Target, histidine kinase: MNTATMERPLAAVATGEAAASRSLDLQFSTAHEMHEGLDKAVATLIETAKASACGILVTRLHPGRFQVAVDESVPFGETYESIAA

Starting nanobody, numbered sequentially along its chain: EVKLVESGGGLVQPGGSLRLSCAASGFTFSYKNMGWYRQTPGKQRDLVADIRPGGYTRYGDSVKGRFTISRDNTKNTVYLQMNSLKPEDTAVYYCAARSSISGFGQYWGQGTQVTVSS

Predicted starting complex, target first:
């Protein structure tokens, strides 16, 4: 039973040299917290995405666990979603 | 409770202007994609314009150049400035709030009627 927190596990840091400033790794315990938390995470990264002229990728790592990151493969102004393999 | 309250609709002559407002509460406004949709009887709601966090905007083809969407995050309000109105713009206009993440529903206002007629 996890509550929404702003977590920075090693996996988020390992996504790239600037991953800590360009990504968030988040864990949510309820669907309500997930809804609000993911929207907040996207909004938090907007200025970084604008500076990089690209979009934001939301990756589900596990049930309730997500990485939200500025991603060069996502078109400017867009938010894409994926499920990690 | 999420609430979206539209205002500013009415009757206007062709070529006229109206400004719609949508006051929002019950969610963190600055995180949401906000939009205006319109619907005529018997048809589905069509996108008129939306505005995302960070100010990215999108317009329906029939309103580009005539309508402008904007938002004021300090007032939790989204606006639609409608210029050069035409009879085909007659519809009920709905405010909507949507997550950037798929799988969550949209929230809708009750709608405000816009009628363009001479």

All structures and outcomes described here are computed predictions, and none has been checked by experiment.

## Variant 1: aliphatic residues in CDR3

With S100I, I101L and F104L, the modelled interface deteriorates sharply. In the starting binder, the Ser100 backbone hydrogen-bonds to target Asp39, Ile101 rests against target Leu38 and Val58, and Phe104 covers target Met34 and His35. The variant cannot be placed reliably, so its contacts offer no explanation. The starting design remains the parent sequence.

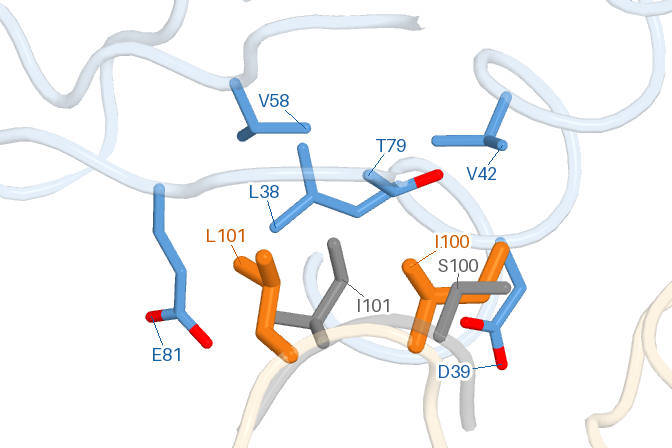
I101L and S100I near target Leu38, Asp39 and Val58, with old side chains gray, new ones orange and target residues blue. The close-ups each come from a single predicted structure, whose polar contacts are dashed; the discussion ignores those that don't recur across predictions.

## Variant 2: positions 102 and 104

S102R with F104L is predicted to destabilize the complex, and neither is kept. Binder Arg102 retains the backbone hydrogen bond to target Glu81 and replaces serine's side-chain bond with a salt bridge. The smaller Leu104 touches target His35 but loses Met34, and binder Lys32 loses its hydrogen bond to His35. These losses may outweigh the new charge pair.

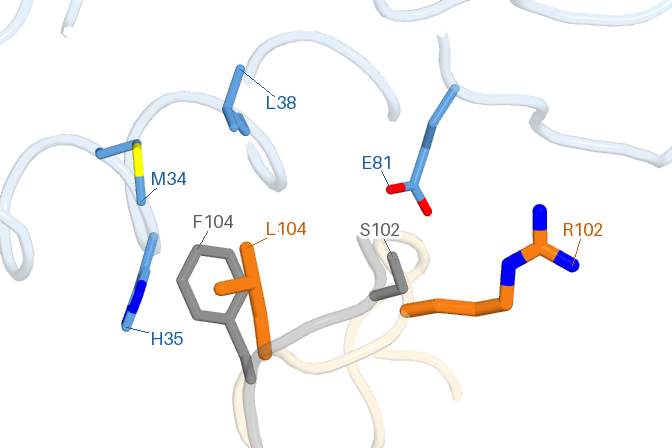
F104L and S102R beside target Met34, His35, Leu38 and Glu81.

## Variant 3: a mutation in each loop

K32L, Y56I and S100T are predicted to destabilize the complex severely, leaving no credible binding pose. Leucine cannot reproduce the salt bridge from binder Lys32 to target Asp39, and isoleucine lacks the ring that binder Tyr56 lays against target Lys50, Phe76 and Gly77. Either loss could matter, as could the added branching at position 100.

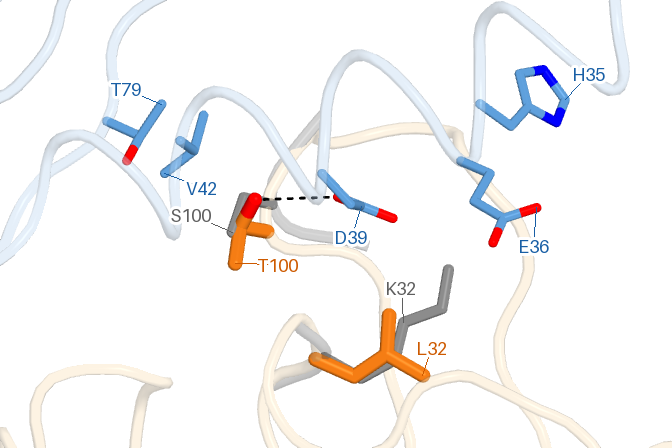
S100T and K32L with target His35, Asp39 and Thr79.

## Variant 4: positions 31, 53 and 102

The modelled interface deteriorates greatly with Y31F, P53A and S102D, and the binder's placement becomes uncertain. In the parent sequence, Tyr31 lies along target Asp39, Lys40 and Ala43, Pro53 grazes target Ile46, and Ser102 hydrogen-bonds to target Glu81. Repulsion between the new aspartate and Glu81 is a plausible cause, though it is not tested alone.

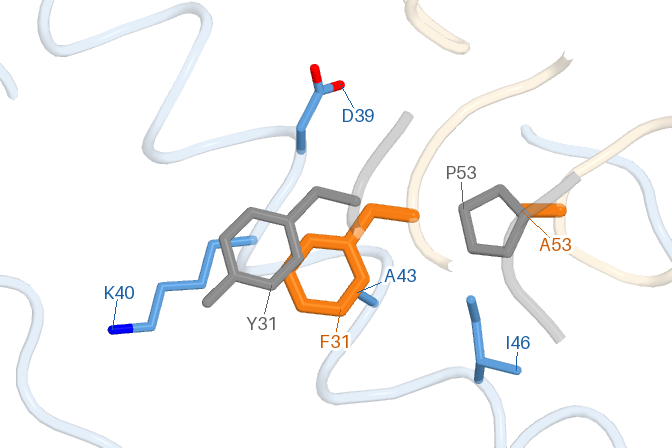
Y31F and P53A alongside target Asp39, Lys40, Ala43 and Ile46.

## Variant 5: positions 54, 100 and 107

Combining G54W, S100H and Y107L is predicted to destabilize the complex strongly, and no dependable pose emerges. Binder Gly54 and Ser100 use their backbones to hydrogen-bond to target Lys50 and Asp39, respectively, so large rings may obstruct a close approach. Binder Tyr107 has no consistent target contact to lose.

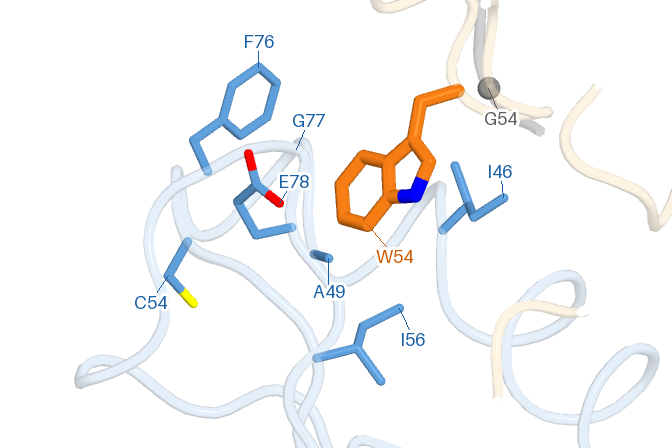
G54W among target Ile46, Ala49, Phe76 and Gly77.

## Variant 6: neighbours in CDR2

With R52V and P53L, the modelled interface improves. Where binder Pro53 only brushes target Ile46, Leu53 reaches across Val42, Ala43 and Ile46, a nonpolar helix face suited to leucine. Binder Val52 touches target Gly77 but gives up arginine's hydrogen bond to that backbone and its salt bridge with target Glu78.

Elsewhere in the binder, Phe104 gains contact with target Leu38, while the hydrogen bonds from Lys32 to target His35 and from Ser100 to target Asp39 disappear. Hydrophobic packing seems to compensate for the polar losses, although neither mutation is isolated. Both enter the parent sequence.

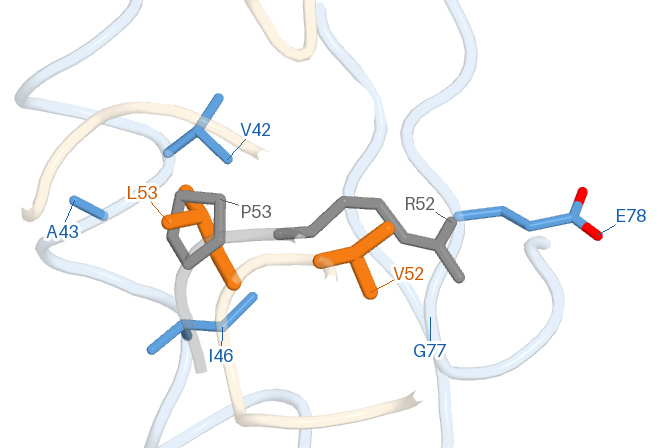
P53L and R52V with target Val42, Ala43, Ile46, Gly77 and Glu78.

## Variant 7: positions 53, 56 and 100

L53V, Y56F and S100P are predicted to destabilize the complex relative to the new parent sequence. The shorter binder Val53 keeps target Ala43 and Ile46 but loses Val42. Binder Pro100 touches Val42 in place of serine's contact with target Thr79, and Phe56 preserves the packing against target Phe76 and Gly77. Reduced reach at position 53 may contribute.

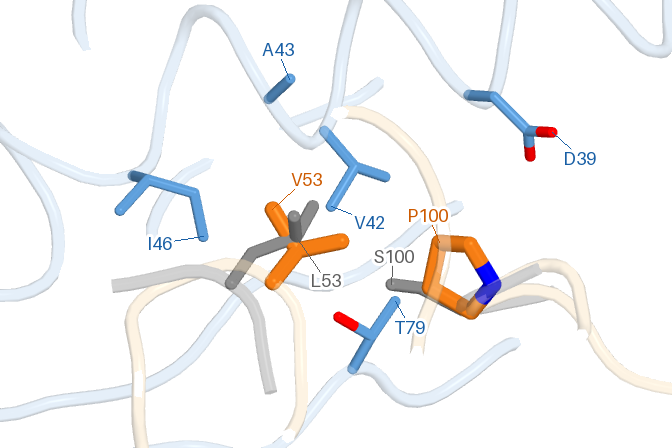
S100P and L53V near target Val42, Ala43, Ile46 and Thr79.

## Variant 8: positions 28, 56 and 99

Under T28R, Y56T and S99G, the modelled interface deteriorates markedly, and the binder finds no well-defined position. The mutations replace the Thr28 and Ser99 side chains that hydrogen-bond to target Glu36 and Asp39, respectively, and remove the ring lying against target Phe76 and Gly77. With every loop altered, the damage cannot be assigned to one site.

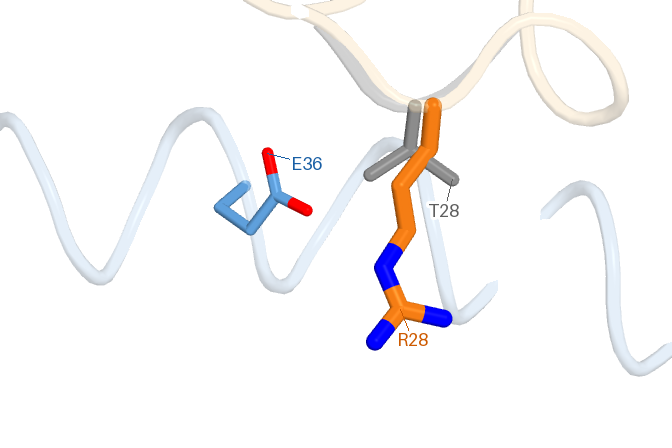
T28R beside target Glu36, with the variant superimposed on the earlier design's pose.

## Variant 9: smaller side chains in CDR3

The pair I101V and F104L is predicted to destabilize the complex. Binder Val101 contacts target Glu81 instead of Leu38 and Val58, while Leu104 keeps target His35 and Leu38 but loses Met34. Binder Tyr56 also loses its packing against target Phe76 and Gly77. Thinner nonpolar contact in both CDR2 and CDR3 may explain the result.

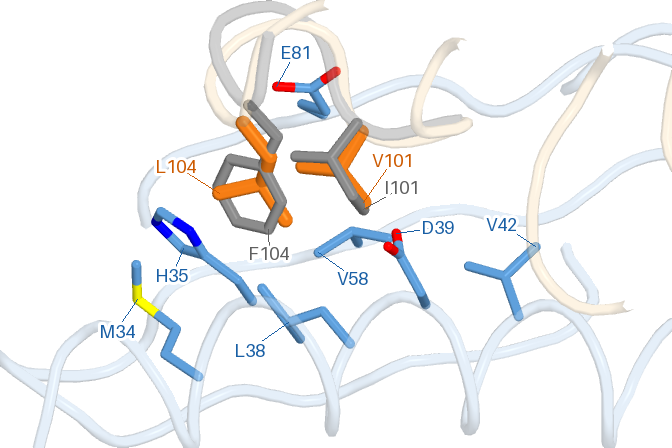
F104L and I101V with target Met34, His35, Leu38, Val58 and Glu81.

## Variant 10: positions 100, 103 and 104

S100P, G103S and F104L together are predicted to stabilize the complex. Binder Gly103 has no persistent contact, whereas Ser103 hydrogen-bonds to target Glu81 through both backbone and side chain. Binder Pro100 trades target Thr79 for Val42, which binder Ile101 now also touches. In exchange, Leu104 loses target Met34, Tyr56 loses target Gly77, and Ser102 loses its backbone bond to Glu81.

A serine hydroxyl suits a carboxylate, and proline may restrain the loop. Since S100P and F104L each appear in earlier unfavorable variants, G103S is a plausible contributor, but only the combination is shown to help. All three join the parent sequence.

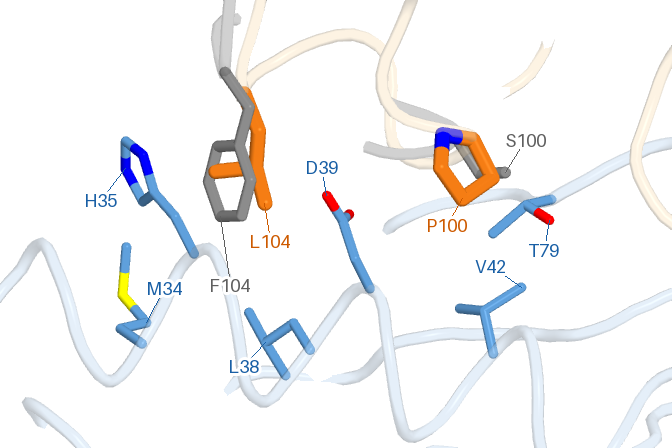
F104L and S100P near target Met34, His35, Leu38, Val42 and Thr79.

## Variant 11: histidine and lysine in CDR3

The modelled interface deteriorates severely with P100H, I101H and S103K, and no trustworthy arrangement remains. Polar rings replace binder Pro100 and Ile101, which between them cover target Leu38, Val42 and Val58. Lysine could in principle pair with target Glu81, but it removes the hydroxyl bonded there. Crowding is one possible explanation.

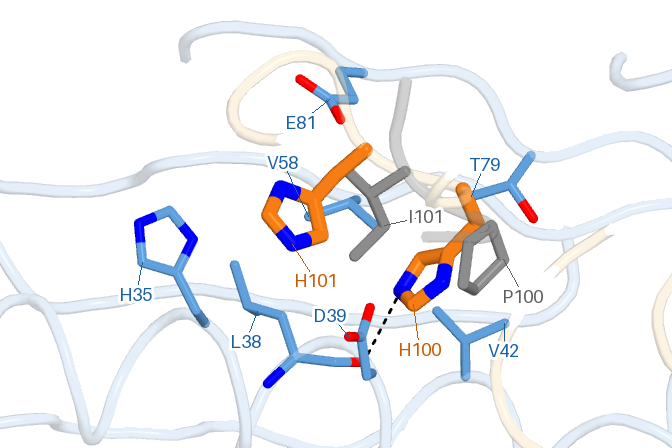
I101H and P100H among target Leu38, Val42, Val58 and Glu81.

## Variant 12: positions 100, 102 and 104

P100E, S102M and L104I leave the modelled interface essentially unchanged. Binder Glu100 keeps contact with target Val42 and adds a hydrogen bond to Thr79. Binder Met102 bonds to target Glu81 through its backbone instead of a hydroxyl, and Ile104 holds target His35 but loses Leu38. Gains and losses may cancel, and the parent sequence is retained.

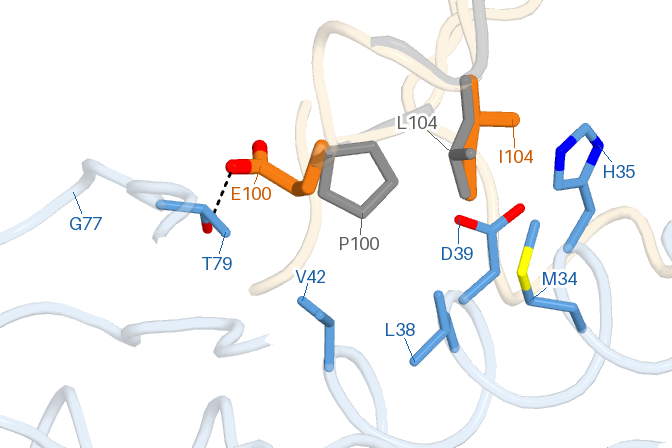
L104I and P100E beside target His35, Leu38, Val42 and Thr79.

## Variant 13: positions 28, 54 and 100

T28N, G54D and P100W are predicted to destabilize the complex greatly. Binder Trp100 spreads over target Leu38, Asp39, Val42 and Thr79 and hydrogen-bonds to Asp39, but the pose shifts. Binder positions 28, 54 and 99 lose their hydrogen bonds to target Glu36, Lys50 and Asp39, respectively, and Leu53 leaves target Ala43. The new packing, including that of binder Val52 and Tyr56 against target Ile46, apparently cannot make up for this.

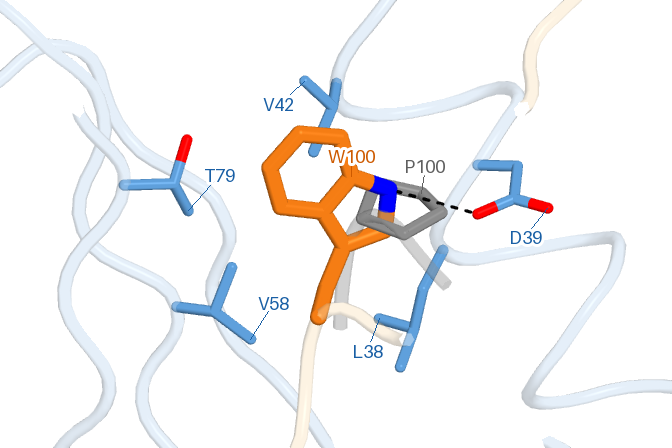
P100W with target Leu38, Asp39, Val42 and Thr79, the old binder overlaid on the new pose.

## Variant 14: positions 31, 53 and 99

With Y31Q, L53W and S99V, the modelled interface deteriorates steeply and the docking geometry is unresolved. The binder loses the Tyr31 ring that lies along the target helix and the Ser99 hydroxyl that bonds to target Asp39. Tryptophan may also be too large for the place Leu53 occupies against target Ala43 and Ile46.

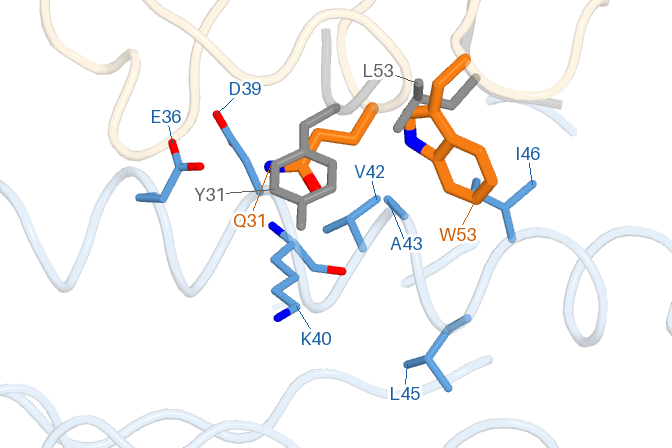
L53W and Y31Q near target Asp39, Lys40, Ala43 and Ile46, with the variant placed in the earlier design's pose.

## Variant 15: positions 53 and 56

L53V and Y56F, this time on a parent sequence already carrying Pro100, are predicted to destabilize the complex. Binder Val53 touches target Ala43 and Ile46 just as leucine does, and Phe56 rests against target Phe76, which tyrosine only skims. The contacts do not explain the decline, although valine may fill its site less completely.

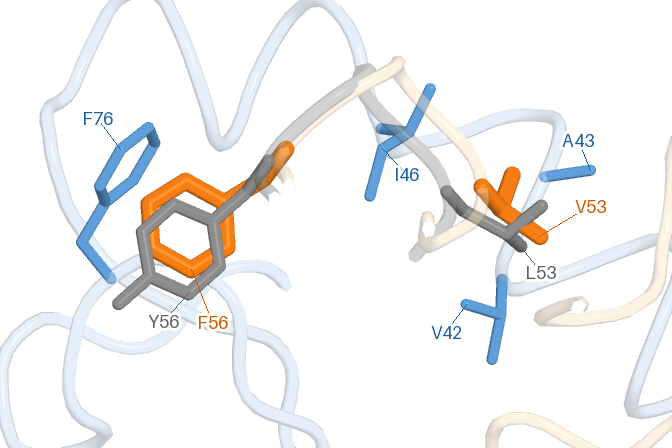
L53V and Y56F with target Val42, Ala43, Ile46 and Phe76.

## Variant 16: positions 52, 56 and 101

The modelled interface improves with V52R, Y56F and I101V. Binder Phe56 now lies against target Lys50, Phe76 and Gly77, a surface suited to a flat ring. The restored Arg52 only grazes Gly77 and does not recover its salt bridge. Binder Val101 keeps target Glu81 but gives up Leu38, Val42 and Val58.

Other binder residues adjust: Leu53 regains target Val42, Pro100 adds target Asp39, and Ser102 recovers its backbone bond to Glu81, while Tyr31 loses target Glu36. Y56F and I101V both occur in earlier unfavorable variants, which suggests that their value depends on the surrounding residues. All three mutations are carried forward.

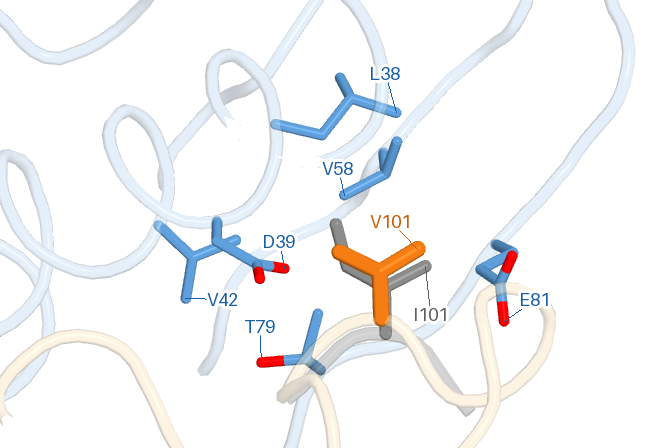
I101V among target Leu38, Val42, Val58 and Glu81.

## Variant 17: positions 28, 54 and 101

T28R, G54Y and V101F are predicted to destabilize the complex severely, with no convincing pose. Binder Thr28 hardly engages target Glu36, but the Gly54 backbone bonds to target Lys50 and Val101 sits against target Glu81. Aromatic rings may not fit these close contacts. Like the other replacements of Gly54, this one hints that the site has little room for a side chain.

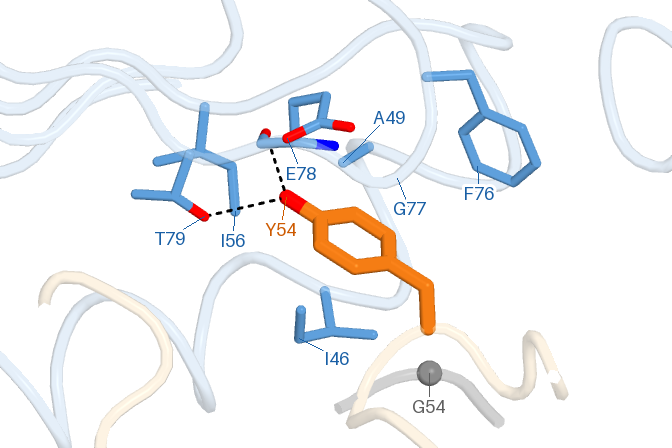
G54Y near target Ile46, Ala49, Phe76 and Gly77.

## Variant 18: aspartates in CDR1 and CDR3

With Y31D, K32D and P100D, the modelled interface deteriorates drastically, and the binder cannot be located with any certainty. All three original residues contact target Asp39, Lys32 through a salt bridge. Surrounding that carboxylate with acids probably causes repulsion. Glu100 is tolerated in variant 12, so negative charge at position 100 need not be the cause by itself.

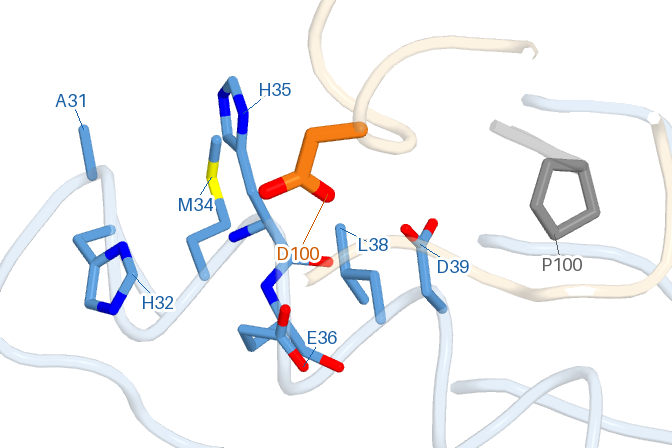
P100D with target His35, Glu36, Leu38 and Asp39, the variant superimposed on the earlier design's pose.

## What the predictions favor

The best design is variant 16, whose modelled interface is confidently placed and greatly improved over the start. Its net mutations are P53L, Y56F, S100P, I101V, G103S and F104L.

Final nanobody: EVKLVESGGGLVQPGGSLRLSCAASGFTFSYKNMGWYRQTPGKQRDLVADIRLGGFTRYGDSVKGRFTISRDNTKNTVYLQMNSLKPEDTAVYYCAARSPVSSLGQYWGQGTQVTVSS

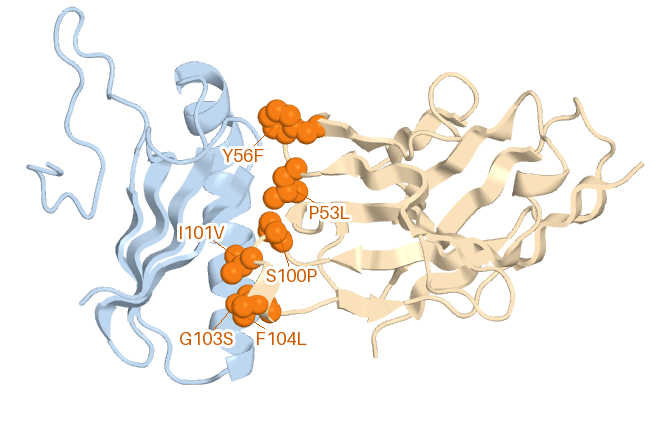
The whole final complex, with the target pale blue, the binder pale orange and side chains that differ from the start as orange spheres.

The predictions favor a binder that covers the nonpolar face of the target helix and supplies polar partners to target Asp39 and Glu81. Around Asp39, this means tyrosine at binder position 31, lysine at 32 for the salt bridge and serine at 99 for a hydrogen bond. In CDR2, it means leucine at 53 reaching target Val42, Ala43 and Ile46, glycine at 54 bonding to target Lys50, and an aromatic ring at 56 against target Phe76 and Gly77. Position 52 accommodates arginine or valine.

In CDR3, the favored side chains are modest in size: proline at 100 against target Val42, valine or isoleucine at 101, serines at 102 and 103 bonding to target Glu81, and leucine at 104 against target His35 and Leu38. There is some latitude, since Glu100, Met102 and Ile104 are tolerated together.

The predictions argue against replacing binder Gly54, shortening Leu53 to valine, placing aromatic rings at 53, 100 or 101, removing the ring at 56, or clustering acids opposite target Asp39. Every variant changes several residues, so these preferences are inferences from combinations and may shift in another parent sequence.